# Substitutions in a minibinder against a tetratrico peptide repeat protein

The target, a tetratrico peptide repeat group 5 domain-containing protein from Bacilli: MLGHEKEAVPYYEQAISSDALSTEDLRGAYLGLGSTYRCIGEYEKSIALLTKAISLFPEDHSLKVFLAFAKYNGKDFEGAIQLLLDSLVETSSSQHIQKYSRAIRIYRDRLDQVW

The starting design, a 69-residue minibinder: MTIEELEEYREKLREAAKNGDIKELYKLIAKLYSFLFKNPNAPPKVRKRAKKYIEEGKELEKKLKEKEQ

Predicted structure:
Amino acid sequence: MLGHEKEAVPYYEQAISSDALSTEDLRGAYLGLGSTYRCIGEYEKSIALLTKAISLFPEDHSLKVFLAFAKYNGKDFEGAIQLLLDSLVETSSSQHIQKYSRAIRIYRDRLDQVW
Amino acid sequence: MTIEELEEYREKLREAAKNGDIKELYKLIAKLYSFLFKNPNAPPKVRKRAKKYIEEGKELEKKLKEKEQ
């Protein structure tokens, strides 16, 4: 814990808005700011920022994990689980996970359904 | 990031401030914050130095803003 996370916000925001960051630095700034917003209780800002980050960097599943944390804090428990399941199925090398990938995708959209 | 890379950032902070390049100063400070986020398990000496350079960057920012008023 840095203890002064709120102080980082304007520096991240200004760096991102400059449109002069390299692709890797931009990805890092999105992740850092998204986590910072969550740590200071700005859950809606964290969710909005990380949702945009995923569209820019769809291959970076760490962004989905941090978005899931933010969604959990914002009480979107279903959305948080859905993100983690999507990332798990897409990235797992486990044959046991992949054996059930189709079922996981079906249940992903039906988390609260009684069968 | 190594101690050597952190020293390079400190020099870049000072150069950005000397040039009046407030946008570059913001970017360098943000990169130092990103380093601390990515490396929670970095050696305490390294993390302490990164925090020190962030504070130096903030002081340089303050001085630049005072000059531009």

The site is mostly helical. Target Y11 and Y12 lie at its center, with E7, A8, Q14 and A15 nearby. A target loop carrying A20 and L21 leads to D25 and a surface formed by G28, L31, G32, S35 and F66. Binder helix 2 runs across the site, while helix 3 meets target E7 and Y11.

All structures and effects on binding described here come from a predictive model, not from measurement. Each variant is compared with the template, meaning the best design at that point. Substituted positions always belong to the binder.

## Helix 2 over the target's tyrosines and loop

The first variant combines A to E at position 30, Y to L at position 33 and R to Y at position 47. Binder A30 rests against target Y11 and Y12, binder Y33 contacts both as well as target A8, and R47 has no stable partner. The variant scores far below the template, and the model cannot place it reliably. A buried charge at 30 or the missing ring at 33 could be responsible, but their effects cannot be separated.

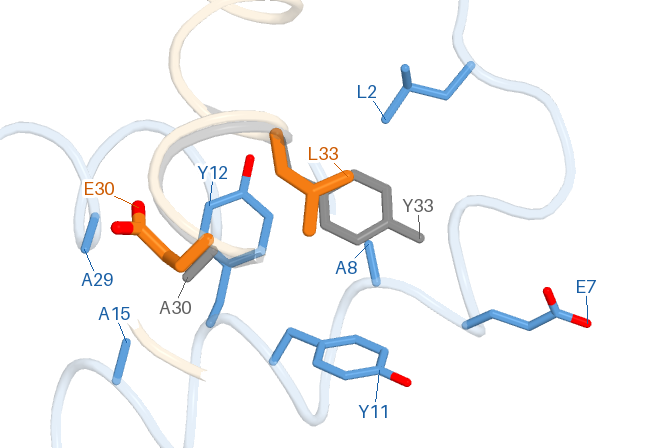
A to E at position 30 and Y to L at position 33, with old side chains in gray, new ones in orange, and target residues including A8, Y11 and Y12 in blue. In every panel, a dashed line is a polar contact in that particular model; the text counts only contacts that most of the models share.

K to A at position 27 shortens a side chain that lies against target A15, A20 and L21. This variant outperforms the starting design in silico and becomes the template. The alanine only grazes target A15 and L21, and binder K23 now reaches target S18. The nonpolar patch probably accommodates a methyl group more easily than a long, charged chain.

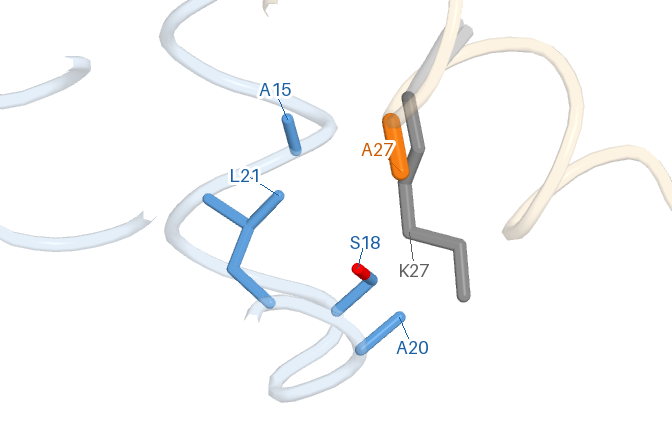
K to A at position 27, with target A15, S18, A20 and L21.

I to L at position 22, A to S at position 30 and K to E at position 38 are introduced together. Binder I22 makes no lasting contact, A30 sits on target Y12, and K38 brushes target G28. The combination is expected to enhance affinity, and all three substitutions are carried forward. L22 stays off the interface, S30 lightly meets target Y11, Y12, A15 and A29, and E38 remains by target G28. Binder Y26 gains contact with target A15. Glutamate may suit the nearby target R27 better than lysine does, although no single substitution can be credited.

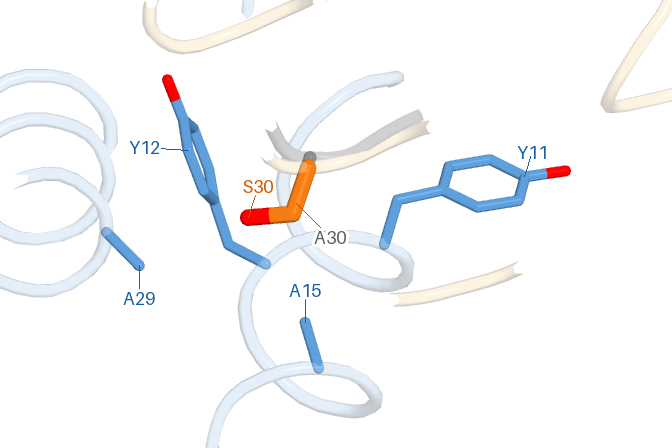
A to S at position 30, with target Y11, Y12, A15 and A29.

## Helix 3 and the surroundings of target Y11

K to N at position 58 replaces a lysine that forms a salt bridge with target E7 and lies along target Y11. The variant underperforms the template in silico. Asparagine keeps contact with Y11 and hydrogen-bonds to it, but the salt bridge disappears, as does the close approach of binder E55 to target E7. The short amide may be a poor replacement for lysine's long hydrocarbon stem beside the ring.

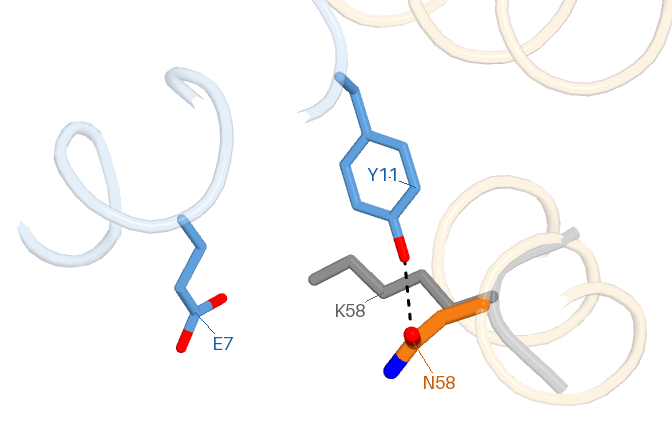
K to N at position 58, with target E7 and Y11.

S to W at position 30 enlarges a residue in light contact with target Y11, Y12, A15 and A29. The result scores far below the template. Tryptophan engages all of these along with target L21 and D25, yet binder K23, Y26 and K31 lose their packing against target S18, A15 and D25, respectively. The bulky ring likely props the helix away from the surface.

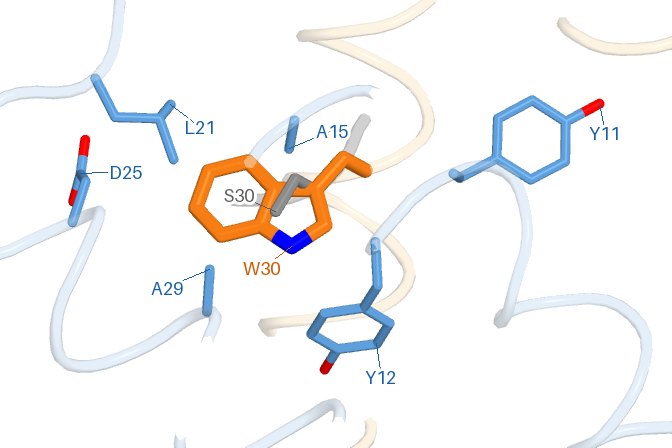
S to W at position 30, with target Y11, Y12, A15, L21, D25 and A29.

In helix 3, K to L at position 51 alters a residue with no consistent target contact. The variant scores about level with the template and is not retained. Binder S30 settles against target Y12, but the leucine itself finds no partner, which probably explains the lack of effect.

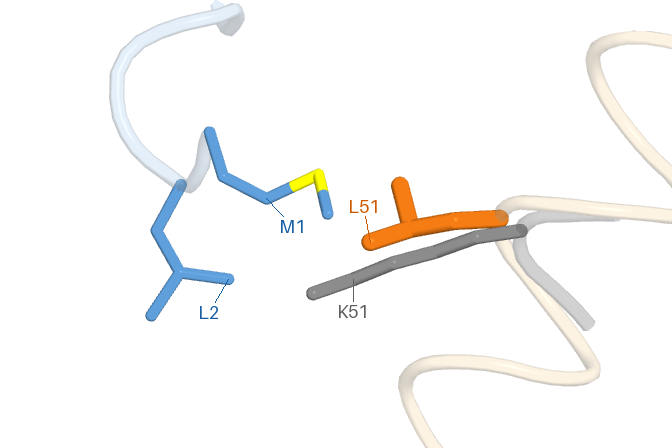
K to L at position 51, with target M1 and L2.

Y to Q at position 26 exchanges a ring that covers target Y11, Q14 and A15 for an amide. The substitution is expected to reduce affinity. Glutamine still reaches target Y11 and Q14, though not A15, and binder S30 gains contact with Y11. A flexible polar chain presumably covers this stretch less effectively than a broad aromatic face.

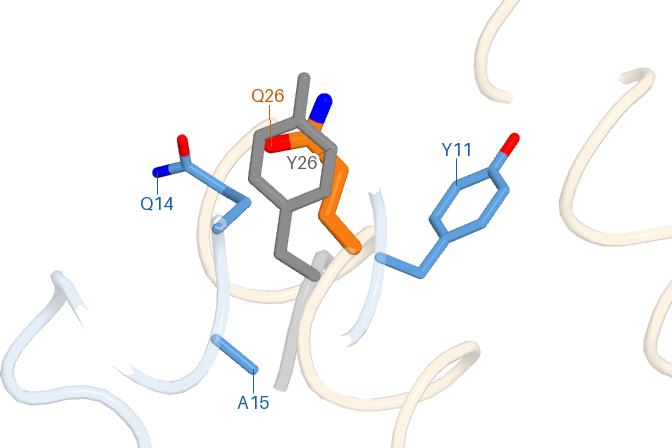
Y to Q at position 26, with target Y11, Q14 and A15.

## The borders of the site

E to Y at position 38 changes a residue that only skims target G28. This variant underperforms the template by a wide margin in silico. The tyrosine hydrogen-bonds to the backbone of target G28 and presses against G28 and L31. Elsewhere, binder S30 gains target Y12 and binder Y26 loses target A15. These contacts do not explain so large a drop, though the loss of negative charge near target R27 may contribute.

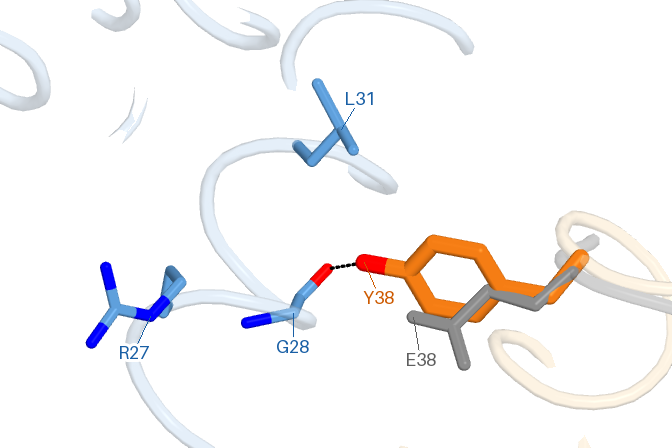
E to Y at position 38, with target R27, G28 and L31.

K to R at position 31 conserves the charge of a residue that both leans on target D25 and forms a salt bridge with it. Predicted affinity is essentially unchanged, so the template keeps its lysine. Arginine retains the salt bridge without the packing, which suggests that the two basic residues serve about equally here.

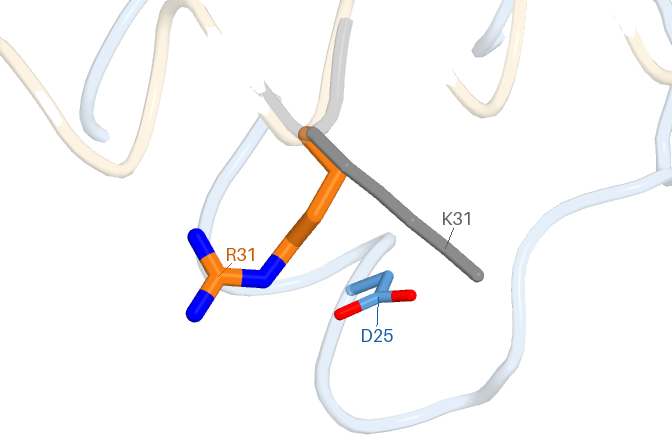
K to R at position 31, with target D25.

E to Y at position 61 replaces a glutamate that touches target Y11 and hydrogen-bonds to it. The variant scores below the template. The new ring still meets Y11, but the hydrogen bond is gone. A carboxylate is probably the better partner for the target's phenolic hydroxyl.

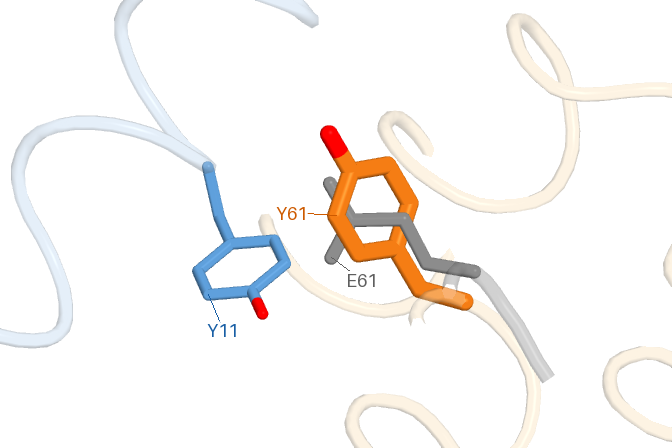
E to Y at position 61, with target Y11.

K to I at position 31 puts a branched hydrocarbon in place of the lysine paired with target D25. The variant scores above the template and takes its place. Isoleucine gives up the salt bridge but nestles against both L21 and D25 of the target. Binder S34 now meets target G28 and hydrogen-bonds to its backbone, while binder Y26 loses target A15. Nonpolar contact with the loop and closer seating near G28 appear to outweigh the lost charge pair.

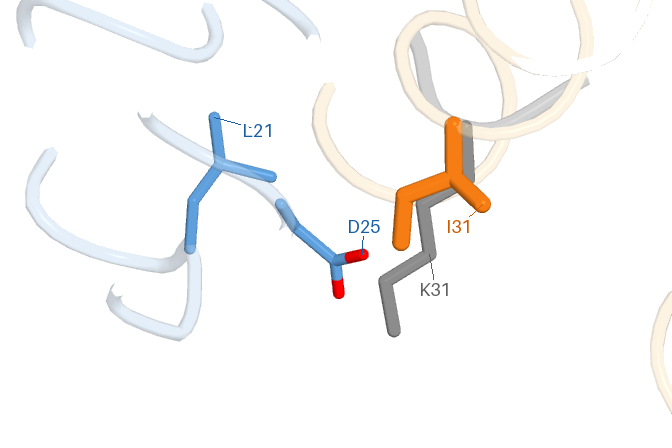
K to I at position 31, with target L21 and D25.

K to M at position 58 removes the charge from the residue that pairs with target E7 and flanks target Y11. The two designs perform alike in silico, and the lysine stays. Methionine preserves the Y11 contact, while both the salt bridge and the like-charge approach of binder E55 to target E7 vanish. Asparagine lost the same interactions and scored below its own template, so a long side chain against Y11 seems to matter more than charge.

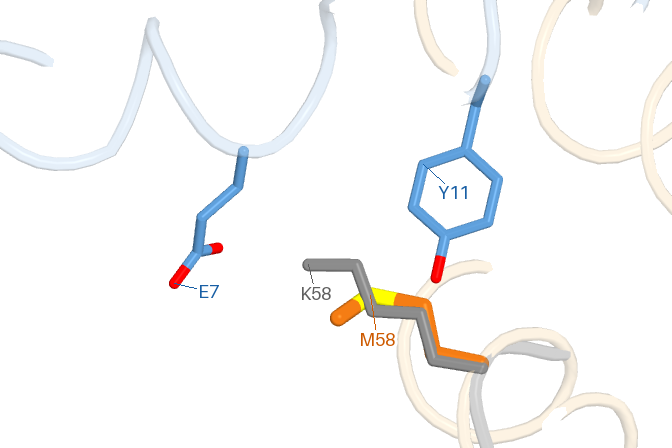
K to M at position 58, with target E7 and Y11.

## The aromatic center and outlying positions

Y to R at position 33 replaces a residue that fits against target A8, Y11 and Y12 and whose backbone hydrogen-bonds to Y12. The substitution is expected to reduce affinity sharply. Arginine keeps target A8 and Y12 but leaves Y11, reaching target L2 and the backbone of G3 instead. The backbone hydrogen bonds from positions 33 and 34 to target Y12 are lost, as are the contacts of binder S30 with Y12 and binder F37 with target G32. The tyrosine likely helps seat this whole stretch of helix.

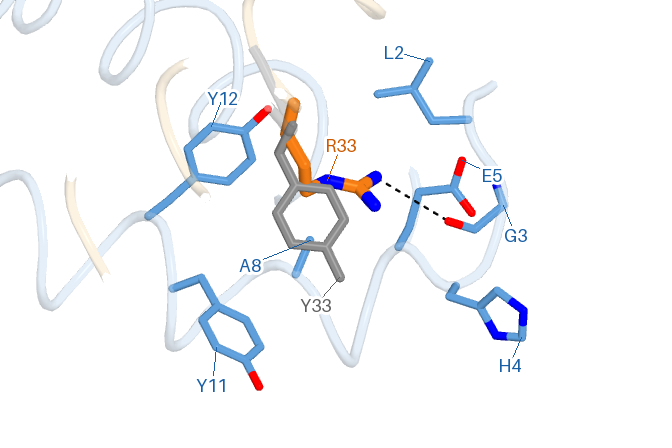
Y to R at position 33, with target residues including L2, G3, A8, Y11 and Y12.

Another variant combines K to R at position 12, L to M at position 13 and I to T at position 29. The first two lie in helix 1 without stable target contacts, whereas I29 touches target Y11. It scores on a par with the template and is not adopted. Both helix 1 residues remain unengaged, and threonine still meets Y11, suggesting that a smaller branched residue can suffice.

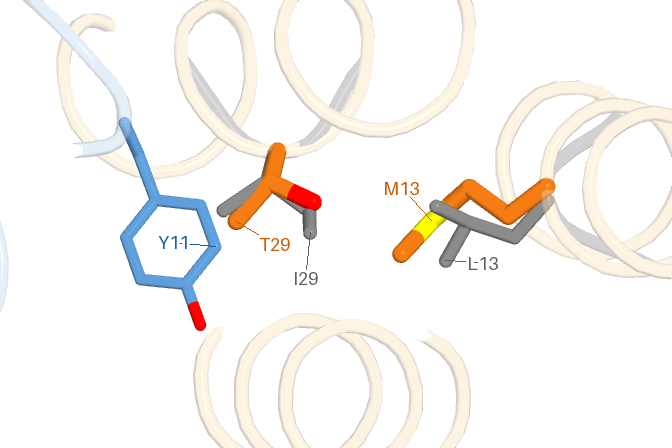
I to T at position 29 and L to M at position 13, with target Y11.

K to A at position 48 trims a helix 3 residue that has no regular partner on the target. No appreciable change in affinity is expected, and the template stands. The alanine is equally out of reach, so this side chain probably contributes little to the interface.

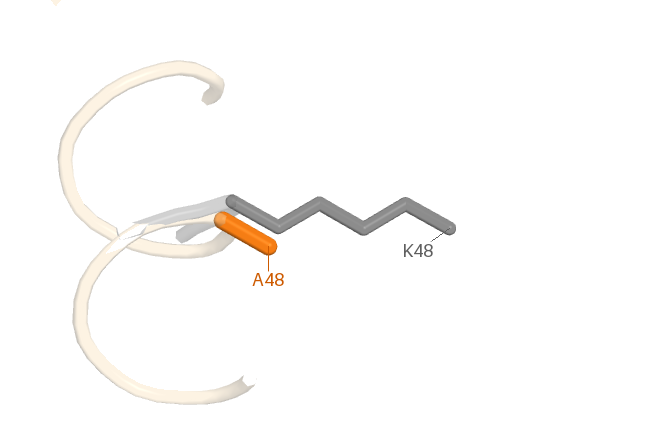
K to A at position 48, with no target residue close enough to be drawn.

K to R at position 23 lengthens the side chain resting on target S18. The variant scores much like the template and is not carried forward. Arginine makes only glancing contact with target S18, D19 and A20, apparently too loose to profit from the aspartate's charge.

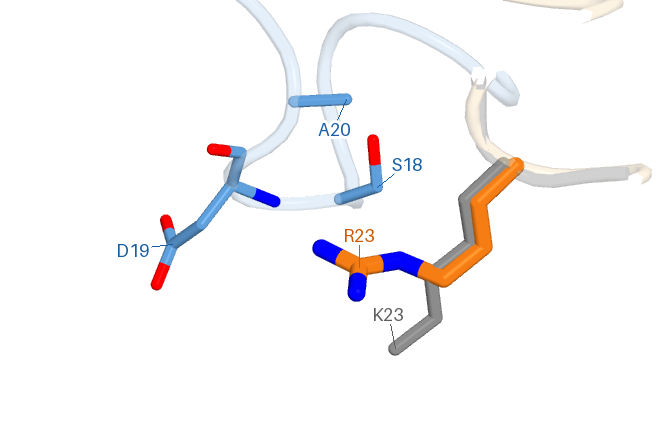
K to R at position 23, with target S18, D19 and A20.

E to W at position 61 substitutes an indole for the glutamate hydrogen-bonded to target Y11. In silico, the variant underperforms the template. Like tyrosine at this position, tryptophan touches Y11 without the hydrogen bond, supporting the inference that aromatic bulk cannot replace that polar interaction.

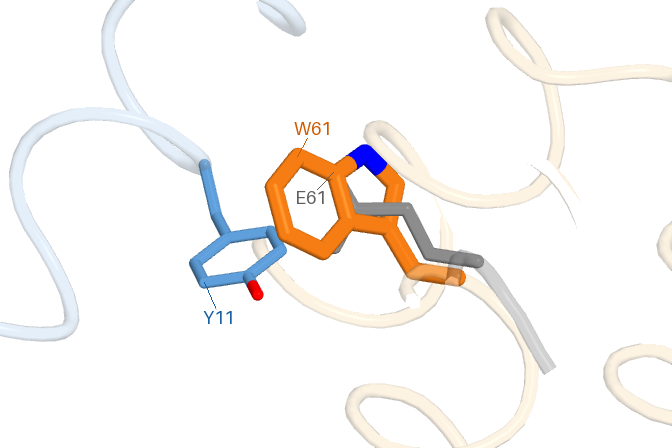
E to W at position 61, with target Y11.

I to T at position 29, Y to F at position 33 and S to A at position 34 are tested together. I29 contacts target Y11, Y33 contacts target A8, Y11 and Y12, and S34 touches and hydrogen-bonds to target G28. The backbones of Y33 and S34 also bond to target Y12. The variant scores below the template. T29 and F33 preserve their packing, but position 33 loses its backbone hydrogen bond, and A34 keeps only its bond to Y12. Because T29 was tolerated in an earlier combination, positions 33 and 34 are the likelier causes, though neither is isolated.

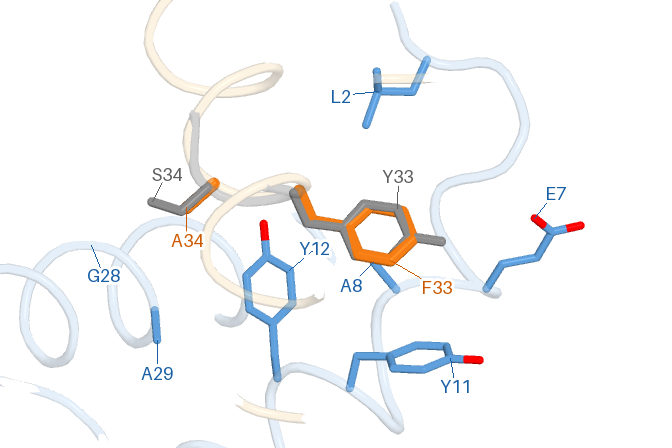
Y to F at position 33 and S to A at position 34, with target residues including A8, Y11, Y12 and G28.

## The interface as a whole

The best design overall: MTIEELEEYREKLREAAKNGDLKELYALISILYSFLFENPNAPPKVRKRAKKYIEEGKELEKKLKEKEQ

It carries I to L at position 22, K to A at position 27, A to S at position 30, K to I at position 31 and K to E at position 38. It scores far above the starting design, and its interface is predicted with confidence. In this model, binder E38 forms a salt bridge with target R27 and rests against target L31.

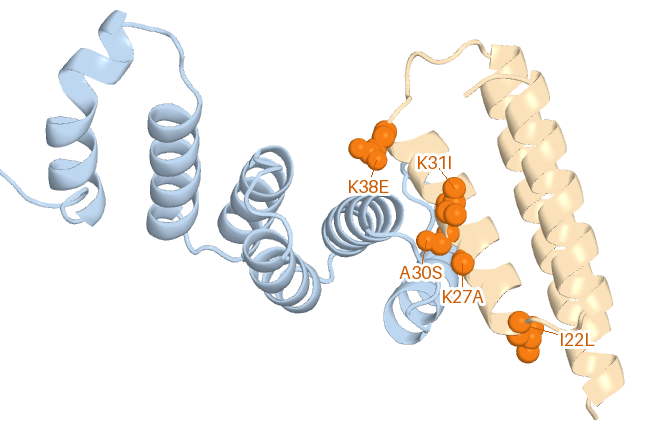
The final complex, with the target in pale blue, the binder in pale orange and side chains that differ from the start as orange spheres.

The predictions favor a binder whose helix 2 lies close over target Y11 and Y12, with tyrosines at positions 26 and 33 and a small residue at 30. Toward target L21 they favor nonpolar side chains, alanine at 27 and isoleucine at 31, even at the cost of a salt bridge. Serine at 34 and glutamate at 38 appear to suit target G28 and R27, although that evidence comes partly from combined substitutions. Binder F37 covers target L31, G32, S35 and F66 but is never varied. On helix 3, the preference is for a long side chain at 58 and a hydrogen-bonding glutamate at 61, both against target Y11.

The substitutions tried at positions 12, 13, 23, 29, 48 and 51 offer no evident gain. The predictions disfavor tryptophan at 30, arginine at 33 and tyrosine at 38 most strongly, followed by glutamine at 26, asparagine at 58 and aromatic residues at 61. Extra contacts from a larger side chain are not in themselves a sign of higher predicted affinity.